# Fitting a nanobody to the loops of a DUF1871 protein

This site on a DUF1871 domain-containing protein from Cerasibacillus poses a mixed chemical problem. Phenylalanines and leucines lie among acidic side chains and exposed loop backbone, so a binder must cover greasy surface without stranding polar groups. All structures and binding effects described here are computed, and however reasonable they look, none has been measured.

Target sequence: MINKIATDIVKRHIDRWDPFDLLYLGAPDDEYDTEVEMIVKEFSRIQNENDLAEIIQDTFNKMFGTEQFTNEKCQPIALLIWQDILKAKK

Starting nanobody: EVQLQESGGGLVQAGGSLRLSCAASGSISSVNLVGWYRQAPGKQREVVAVIRSDGRAYYVDSVKGRFTISRDNAKNTVYLQMNSLKPEDTAVYYCNVFPIRGSGDGEWGKGTLVTVSS

A model of the two together, with the target as the first chain:
């Protein structure tokens, strides 16, 4: 139950973020789903949006073979995701 | 650190063709994404085409069917074949590795100018 809610929230934000314009250019809508799953697997270890930004950074750098993602660049999307996660908890 | 150099631009009549090259100073065989981008005067840089390491390519709608992106990992080079050129294709064209939307101008080369006259 909670993993599905977290997956839906993370997927919605990651797909809208689309950092490489892949979805904008017509890639399938499951393009980032592996990254979403990797992020959600780490949720039990996330206490704040900074932790989430690190996980997003590490996930995308690893999966795309780059070091261009930084905590600073991932902070805005992490904040949006984390705010929705907190709203879903009651 | 991989450095990229664009070439192949020039002046061409509408309906003509050009082939742009993006030569890398290092190996790109492990690079998952390479893209071509363009910036027209007074406009923001926009994505034109992206090619993945497995050869899958994606194009902005305005160039589909006219432009082809390709890569030659043995030569560390990415190409953009531009056919049926239109005046609206006039821009400075850039290539880049793993460009993140909104990442700034510090990681872009000089580009290569394409001018399409009517």
């Amino acid at each position: 139950m909670i993993n599905k809610i977290a997956t839906d929230i993370v997927k919605r934000h990651i797909d809208r973020w689309d950092p490489f314009d892949l979805l904008y250019l017509g890639a399938p809508d499951d393009e980032y789903d592996t990254e979403v799953e990797m992020i959600v697997k780490e949720f039990s270890r996330i206490q704040n949006e900074n932790d989430l930004a690190e996980i997003i950074q590490d996930t995308f750098n690893k999966m795309f073979g780059t070091e261009q993602f930084t905590n600073e660049k991932c902070q805005p999307i992490a904040l949006l995701i984390w705010q929705d996660i907190l709203k879903a908890k009651k | 650190e991989v450095q990229l150099q664009e070439s192949g631009g020039g002046l061409v009549q509408a309906g003509g063709s050009l082939r742009l090259s993006c030569a890398a100073s290092g190996s790109i065989s492990s690079v998952n994404l390479v893209g071509w981008y363009r910036q027209a005067p007074g406009k923001q840089r926009e994505v034109v085409a992206v090619i993945r390491s497995d050869g899958r390519a994606y194009y902005v709608d305005s160039v589909k069917g006219r432009f082809t992106i390709s890569r030659d990992n043995a030569k560390n080079t990415v190409y953009l074949q531009m056919n049926s050129l239109k005046p609206e294709d006039t821009a400075v064209y850039y290539c880049n590795v793993f460009p993140i939307r909104g990442s700034g101008d510090g990681e872009w080369g000089k580009g290569t100018l394409v001018t399409v006259s009517s």

Numbering is sequential along each chain, with no antibody scheme applied. At the start, the binder's CDR1 meets target Phe20, Leu22, Met63 and Phe64. CDR2 and framework Val47 gather around target Leu25, while CDR3 reaches the target stretches Trp17–Asp21 and Phe64–Phe69. Each step mutates the working design, meaning the best so far, and is compared with it.

## 1. Y59G + F98N

Y59G + F98N ranks better and becomes the working design. In CDR3, Phe98 lay against target Phe64, Gly65 and Thr66. Asn98 still touches Thr66, hydrogen-bonds to the Phe64 backbone, and uses its own backbone to bond with Gln68. A small amide plausibly suits this exposed loop. CDR2 position 59 only grazes target Leu25 before and after, though neighbouring binder Tyr58 gains contact with target Pro28. This step alone cannot divide the credit.

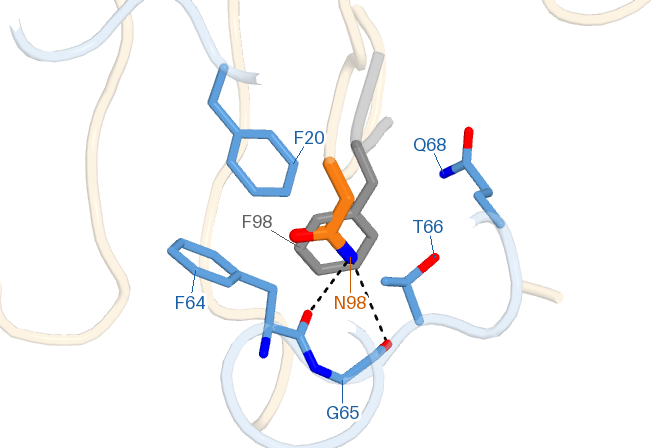
F98N beside target Phe64, Gly65, Thr66 and Gln68, with the old side chain gray, the new one orange and target residues blue. In every panel, a dashed line is a polar contact in that particular model; the description keeps to bonds found in a majority of the models.

## 2. N98F

The reversal N98F is predicted to diminish binding, so Asn98 stays. Phenylalanine cannot make the side-chain hydrogen bond to the target Phe64 backbone, and the variant has no reliable modelled placement. Since Gly59 is unchanged, Asn98 appears valuable in itself.

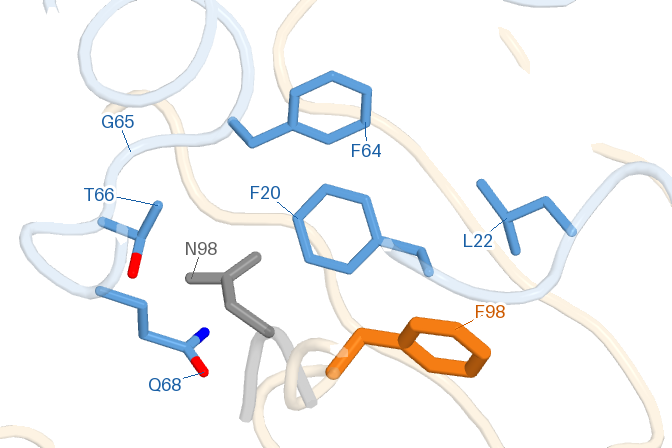
N98F near target Phe20, Phe64, Thr66 and Gln68.

## 3. N32D + Y58N

N32D + Y58N ranks far worse and is dropped. In the working design, CDR1 Asn32 bonds to the target Met63 backbone and touches Phe64, while CDR2 Tyr58 covers target Leu25 through Pro28. The variant cannot be placed with confidence. A charge near backbone carbonyls, the loss of a broad ring, or both could be responsible.

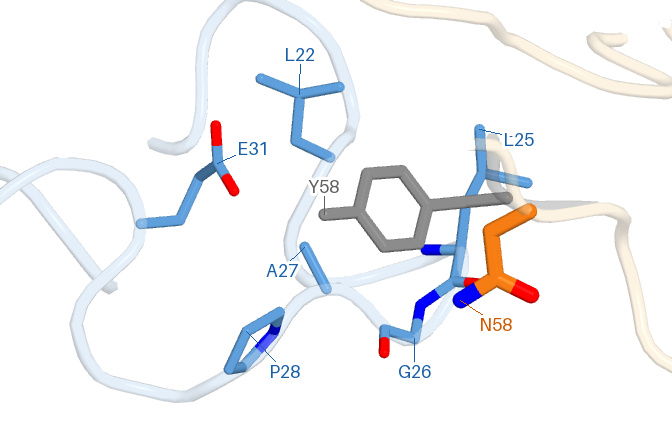
Y58N near target Leu25 through Pro28, with the variant laid onto the earlier design's pose.

## 4. Y58E + R101Y

Together, Y58E + R101Y are predicted to destabilize the complex, and neither is kept. Glu58 retains target Leu25 and Ala27 but loses Gly26 and Pro28. In CDR3, Tyr101 keeps the backbone bond to target Pro19 and still touches Asp21, but lacks arginine's salt bridge there and its bonds to the Trp17 and Asp18 backbone. Binder Arg56 also loses a salt bridge to target Glu31. Either mutation could carry the cost.

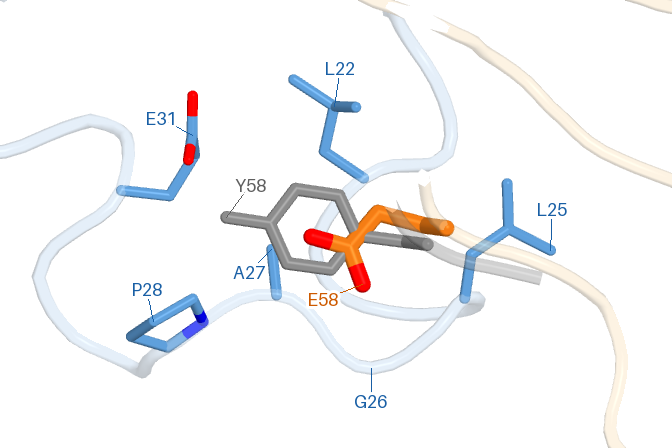
Y58E beside target Leu25, Gly26, Ala27, Pro28 and Glu31.

## 5. L33K + V97I

With L33K + V97I the design ranks far worse, and the pair is set aside. CDR1 Leu33 rests on target Phe20 and Leu22, whereas CDR3 Val97 only brushes target Gln68. No dependable pose emerges for the variant. Burying a charged lysine in that greasy patch is a plausible but unproven cause.

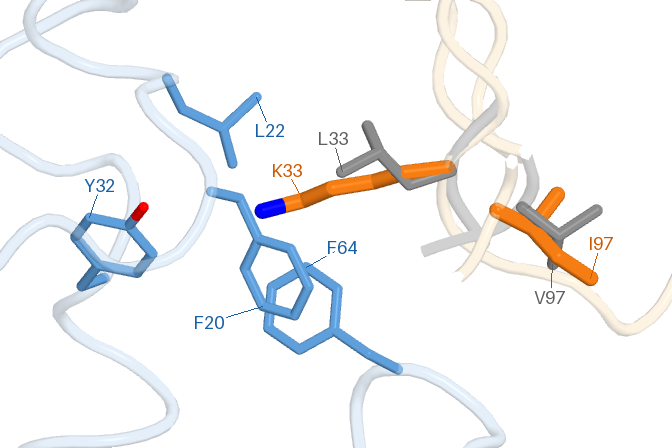
L33K + V97I laid onto the earlier design's pose, with target Phe20, Leu22, Tyr32 and Phe64.

## 6. R101F

R101F leaves the ranking about the same, and Arg101 remains. Phenylalanine gives up the salt bridge to target Asp21 and the bonds to the Trp17 and Asp18 backbone, but lies against Trp17 and Pro19 and preserves the Pro19 backbone bond. Binder Asn98 loses touch with target Thr66. Ring packing seems to compensate for the lost polar contacts.

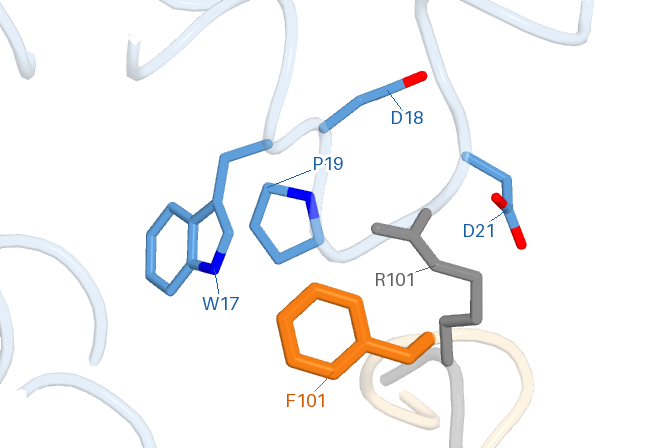
R101F among target Trp17, Asp18, Pro19 and Asp21.

## 7. V31R + V97I

V31R + V97I is predicted to boost binding, and both mutations carry forward. CDR1 Val31 had no lasting contact, but Arg31 hydrogen-bonds to the target Lys62 backbone and lies along Met63, Phe64 and Gly65. Binder Asn32 gains bonds to the backbone of target Phe64 and Gly65. Ile97, like valine, hardly meets target Gln68, so the contacts point toward arginine. The presence of Ile97 here also suggests that lysine was the trouble in step 5.

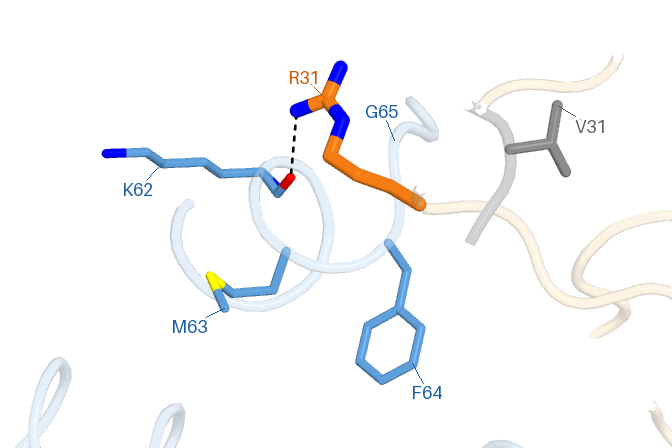
V31R alongside target Lys62, Met63, Phe64 and Gly65.

## 8. G59W

Predicted binding is essentially unchanged by G59W, so Gly59 stays. Tryptophan merely skims target Leu25, as glycine does, and its extra bulk apparently finds nothing to grip.

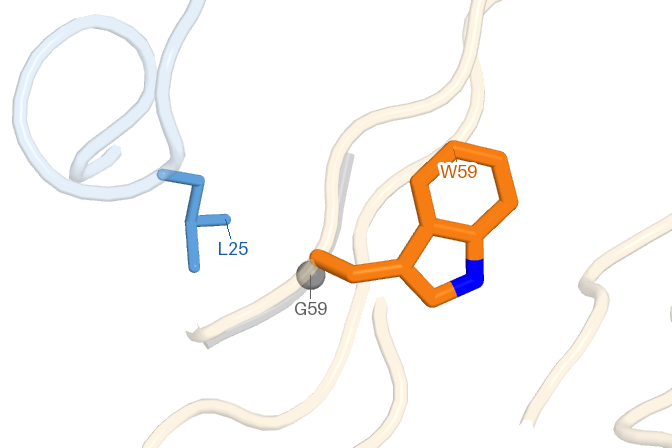
G59W near target Leu25.

## 9. I100T + R101F

I100T + R101F ranks worse and is not adopted. CDR3 Ile100 touches target Phe20, Gln68 and Phe69, while threonine adds a hydrogen bond to Gln68 but loses Phe69. Phe101 repeats the exchange seen in step 6. Binder Asn98 loses its bond to target Phe64, and binder Tyr58 gains one to target Glu31. Because R101F alone was neutral in an earlier design, reduced hydrophobic packing at position 100 is the likelier cause.

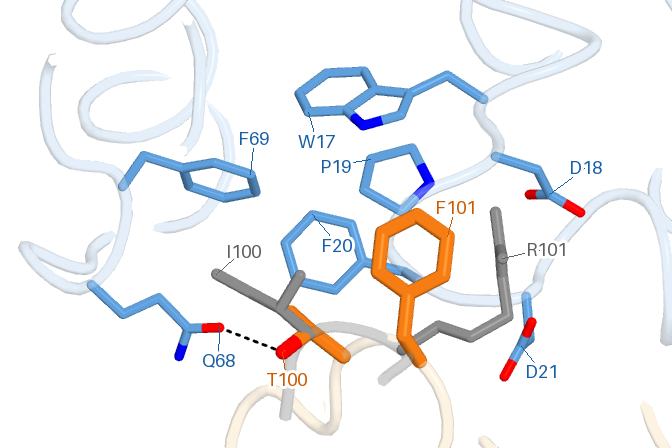
I100T + R101F with target Trp17 through Asp21, Gln68 and Phe69.

## 10. R52N + Y58T

R52N + Y58T is predicted to destabilize the complex greatly and is discarded. CDR2 Arg52 formed a salt bridge with target Glu31, whereas Asn52 touches target Leu25 and bonds to its backbone. Tyr58 spanned target Leu22 and Leu25 through Pro28, but Thr58 reaches only Leu25. The binder also sits differently, suggesting that the longer side chains together help orient it.

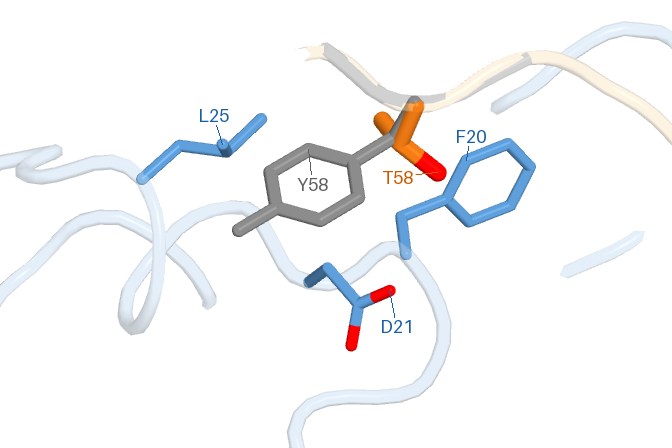
Y58T with target Phe20, Asp21 and Leu25, the old binder laid onto the new pose.

## 11. L33F

L33F is predicted to stabilize the complex and joins the working design. Phe33 keeps leucine's contacts with target Phe20 and Leu22 but not Phe64. Meanwhile, binder Ile100 gains a backbone hydrogen bond to target Gln68 and contact with Lys73. The ring may fit the hydrophobic patch better and let CDR3 settle, since its own contacts do not explain the gain.

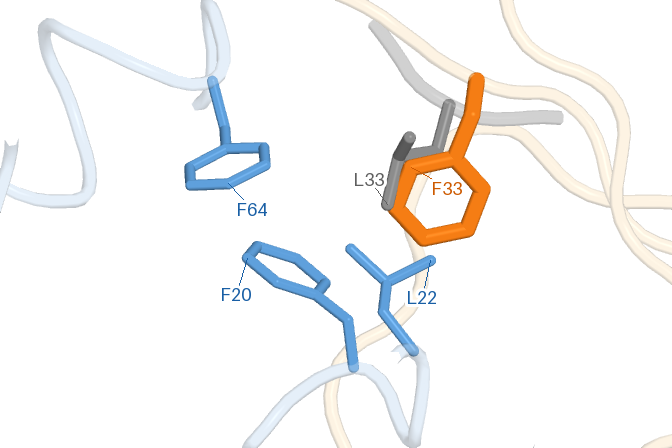
L33F beside target Phe20, Leu22 and Phe64.

## 12. P99Q + I100F

The CDR3 pair P99Q + I100F ranks far worse and is rejected. Position 99 stays at the fringe of the interface. Phe100 picks up target Trp17 and Pro19 but leaves Phe20. In CDR1, Arg31 loses target Gly65, and Asn32 loses its bonds to the target Phe64 and Gly65 backbone. The larger ring may displace the binder, or removing proline may loosen CDR3.

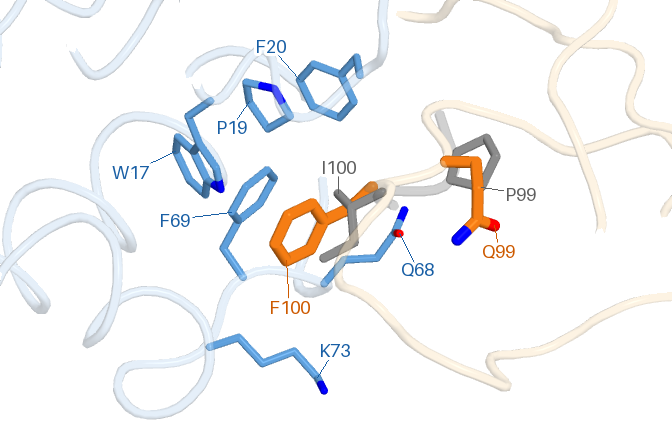
P99Q + I100F among target Trp17, Pro19, Phe20, Gln68, Phe69 and Lys73.

## 13. V50P + G59F

V50P + G59F is predicted to diminish binding sharply, so the working design stands. CDR2 Pro50 keeps valine's contact with target Leu25 and adds Leu22, while Phe59 still scarcely reaches Leu25. Binder Asn32 loses its bond to target Gly65, and framework Val60 parts from target Tyr24. Given that position 59 tolerated tryptophan, a proline-distorted strand is the more likely explanation.

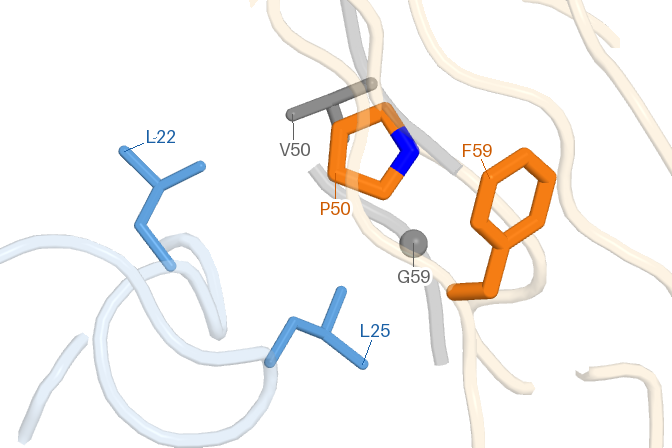
V50P + G59F near target Leu22 and Leu25.

## 14. R31V

Restoring valine with R31V ranks worse, and Arg31 is retained. This position's contacts with target Lys62 through Gly65 vanish. Binder Asn32 now leans on target Phe64 but no longer bonds to the Phe64 and Gly65 backbone. With Ile97 still present, this supports arginine as a source of the gain in step 7.

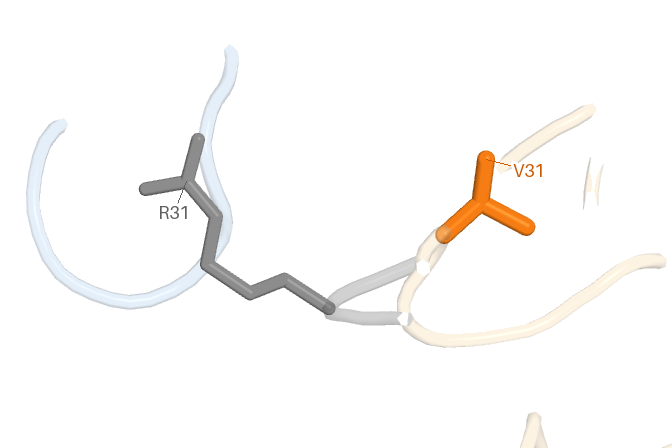
R31V with the old binder laid onto the new pose and no target residue close enough to draw.

## 15. R101G

R101G is predicted to destabilize the complex severely and is not kept. The backbone bond to target Pro19 survives, but the links to Trp17, Asp18 and Asp21 go. Binder Ile100 also loses target Phe20 and Lys73, although binder Phe33 gains target Phe64. Unlike phenylalanine, glycine offers no replacement packing, and it may make the loop too flexible.

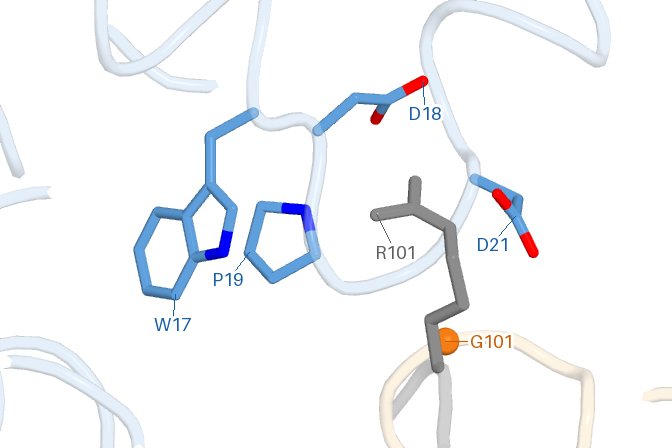
R101G beside target Trp17, Asp18, Pro19 and Asp21.

## 16. I100F + R101G

I100F + R101G ranks far worse, leaving the working design unchanged. Phe100 trades packing against target Phe20 and Gln68 for Trp17 and Pro19, and Gly101 holds only the Pro19 backbone bond. As in step 12, binder Asn32 loses its bonds to target Phe64 and Gly65. That recurrence casts suspicion on Phe100, but R101G alone could account for the outcome.

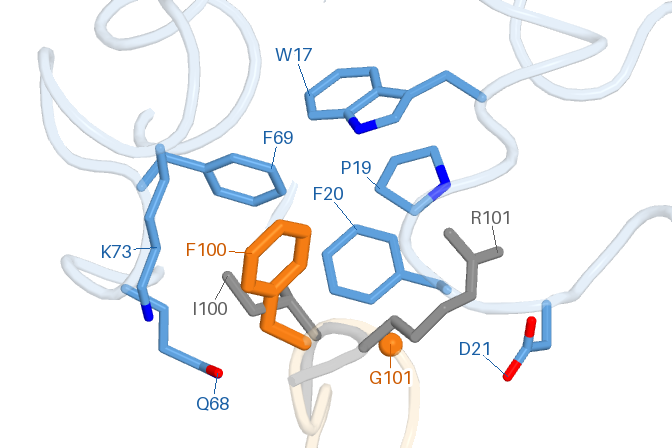
I100F + R101G with target Trp17, Pro19, Phe20, Asp21, Gln68, Phe69 and Lys73.

## What this target wants from a binder

The best design comes from step 11 and carries V31R + L33F + Y59G + V97I + F98N. It ranks far better than the start, and its predicted interface is moderately confident.

Final nanobody: EVQLQESGGGLVQAGGSLRLSCAASGSISSRNFVGWYRQAPGKQREVVAVIRSDGRAYGVDSVKGRFTISRDNAKNTVYLQMNSLKPEDTAVYYCNINPIRGSGDGEWGKGTLVTVSS

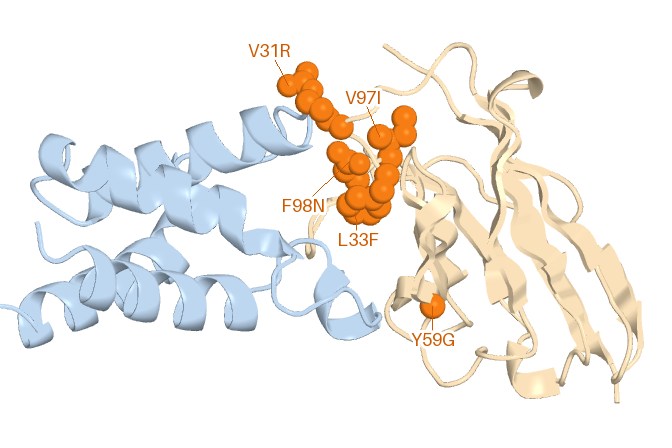
The whole final complex, with the target pale blue, the binder pale orange and side chains that differ from the start as orange spheres.

The predictions favor hydrogen-bond donors facing the target's Lys62–Gly65 backbone, supplied by binder Arg31, Asn32 and Asn98. They also favor hydrophobic cover for target Phe20, with phenylalanine at binder position 33 and isoleucine at 100. Position 101 appears to need a substantial side chain near target Trp17 and Pro19, and arginine and phenylalanine serve about equally. In CDR2, the favored arrangement keeps Val50 on target Leu25, Tyr58 across target Leu25–Pro28 and Arg52 paired with target Glu31. Binder position 59 seems permissive, and Ile97 has no demonstrated benefit of its own.

Single mutations argue against Val31, Phe98 and especially Gly101 in the binder. The predictions also disfavor designs with a charge at 32 or 33, proline at 50, asparagine at 52, a smaller polar residue at 58, glutamine at 99, or threonine or phenylalanine at 100, although these warnings rest on paired mutations.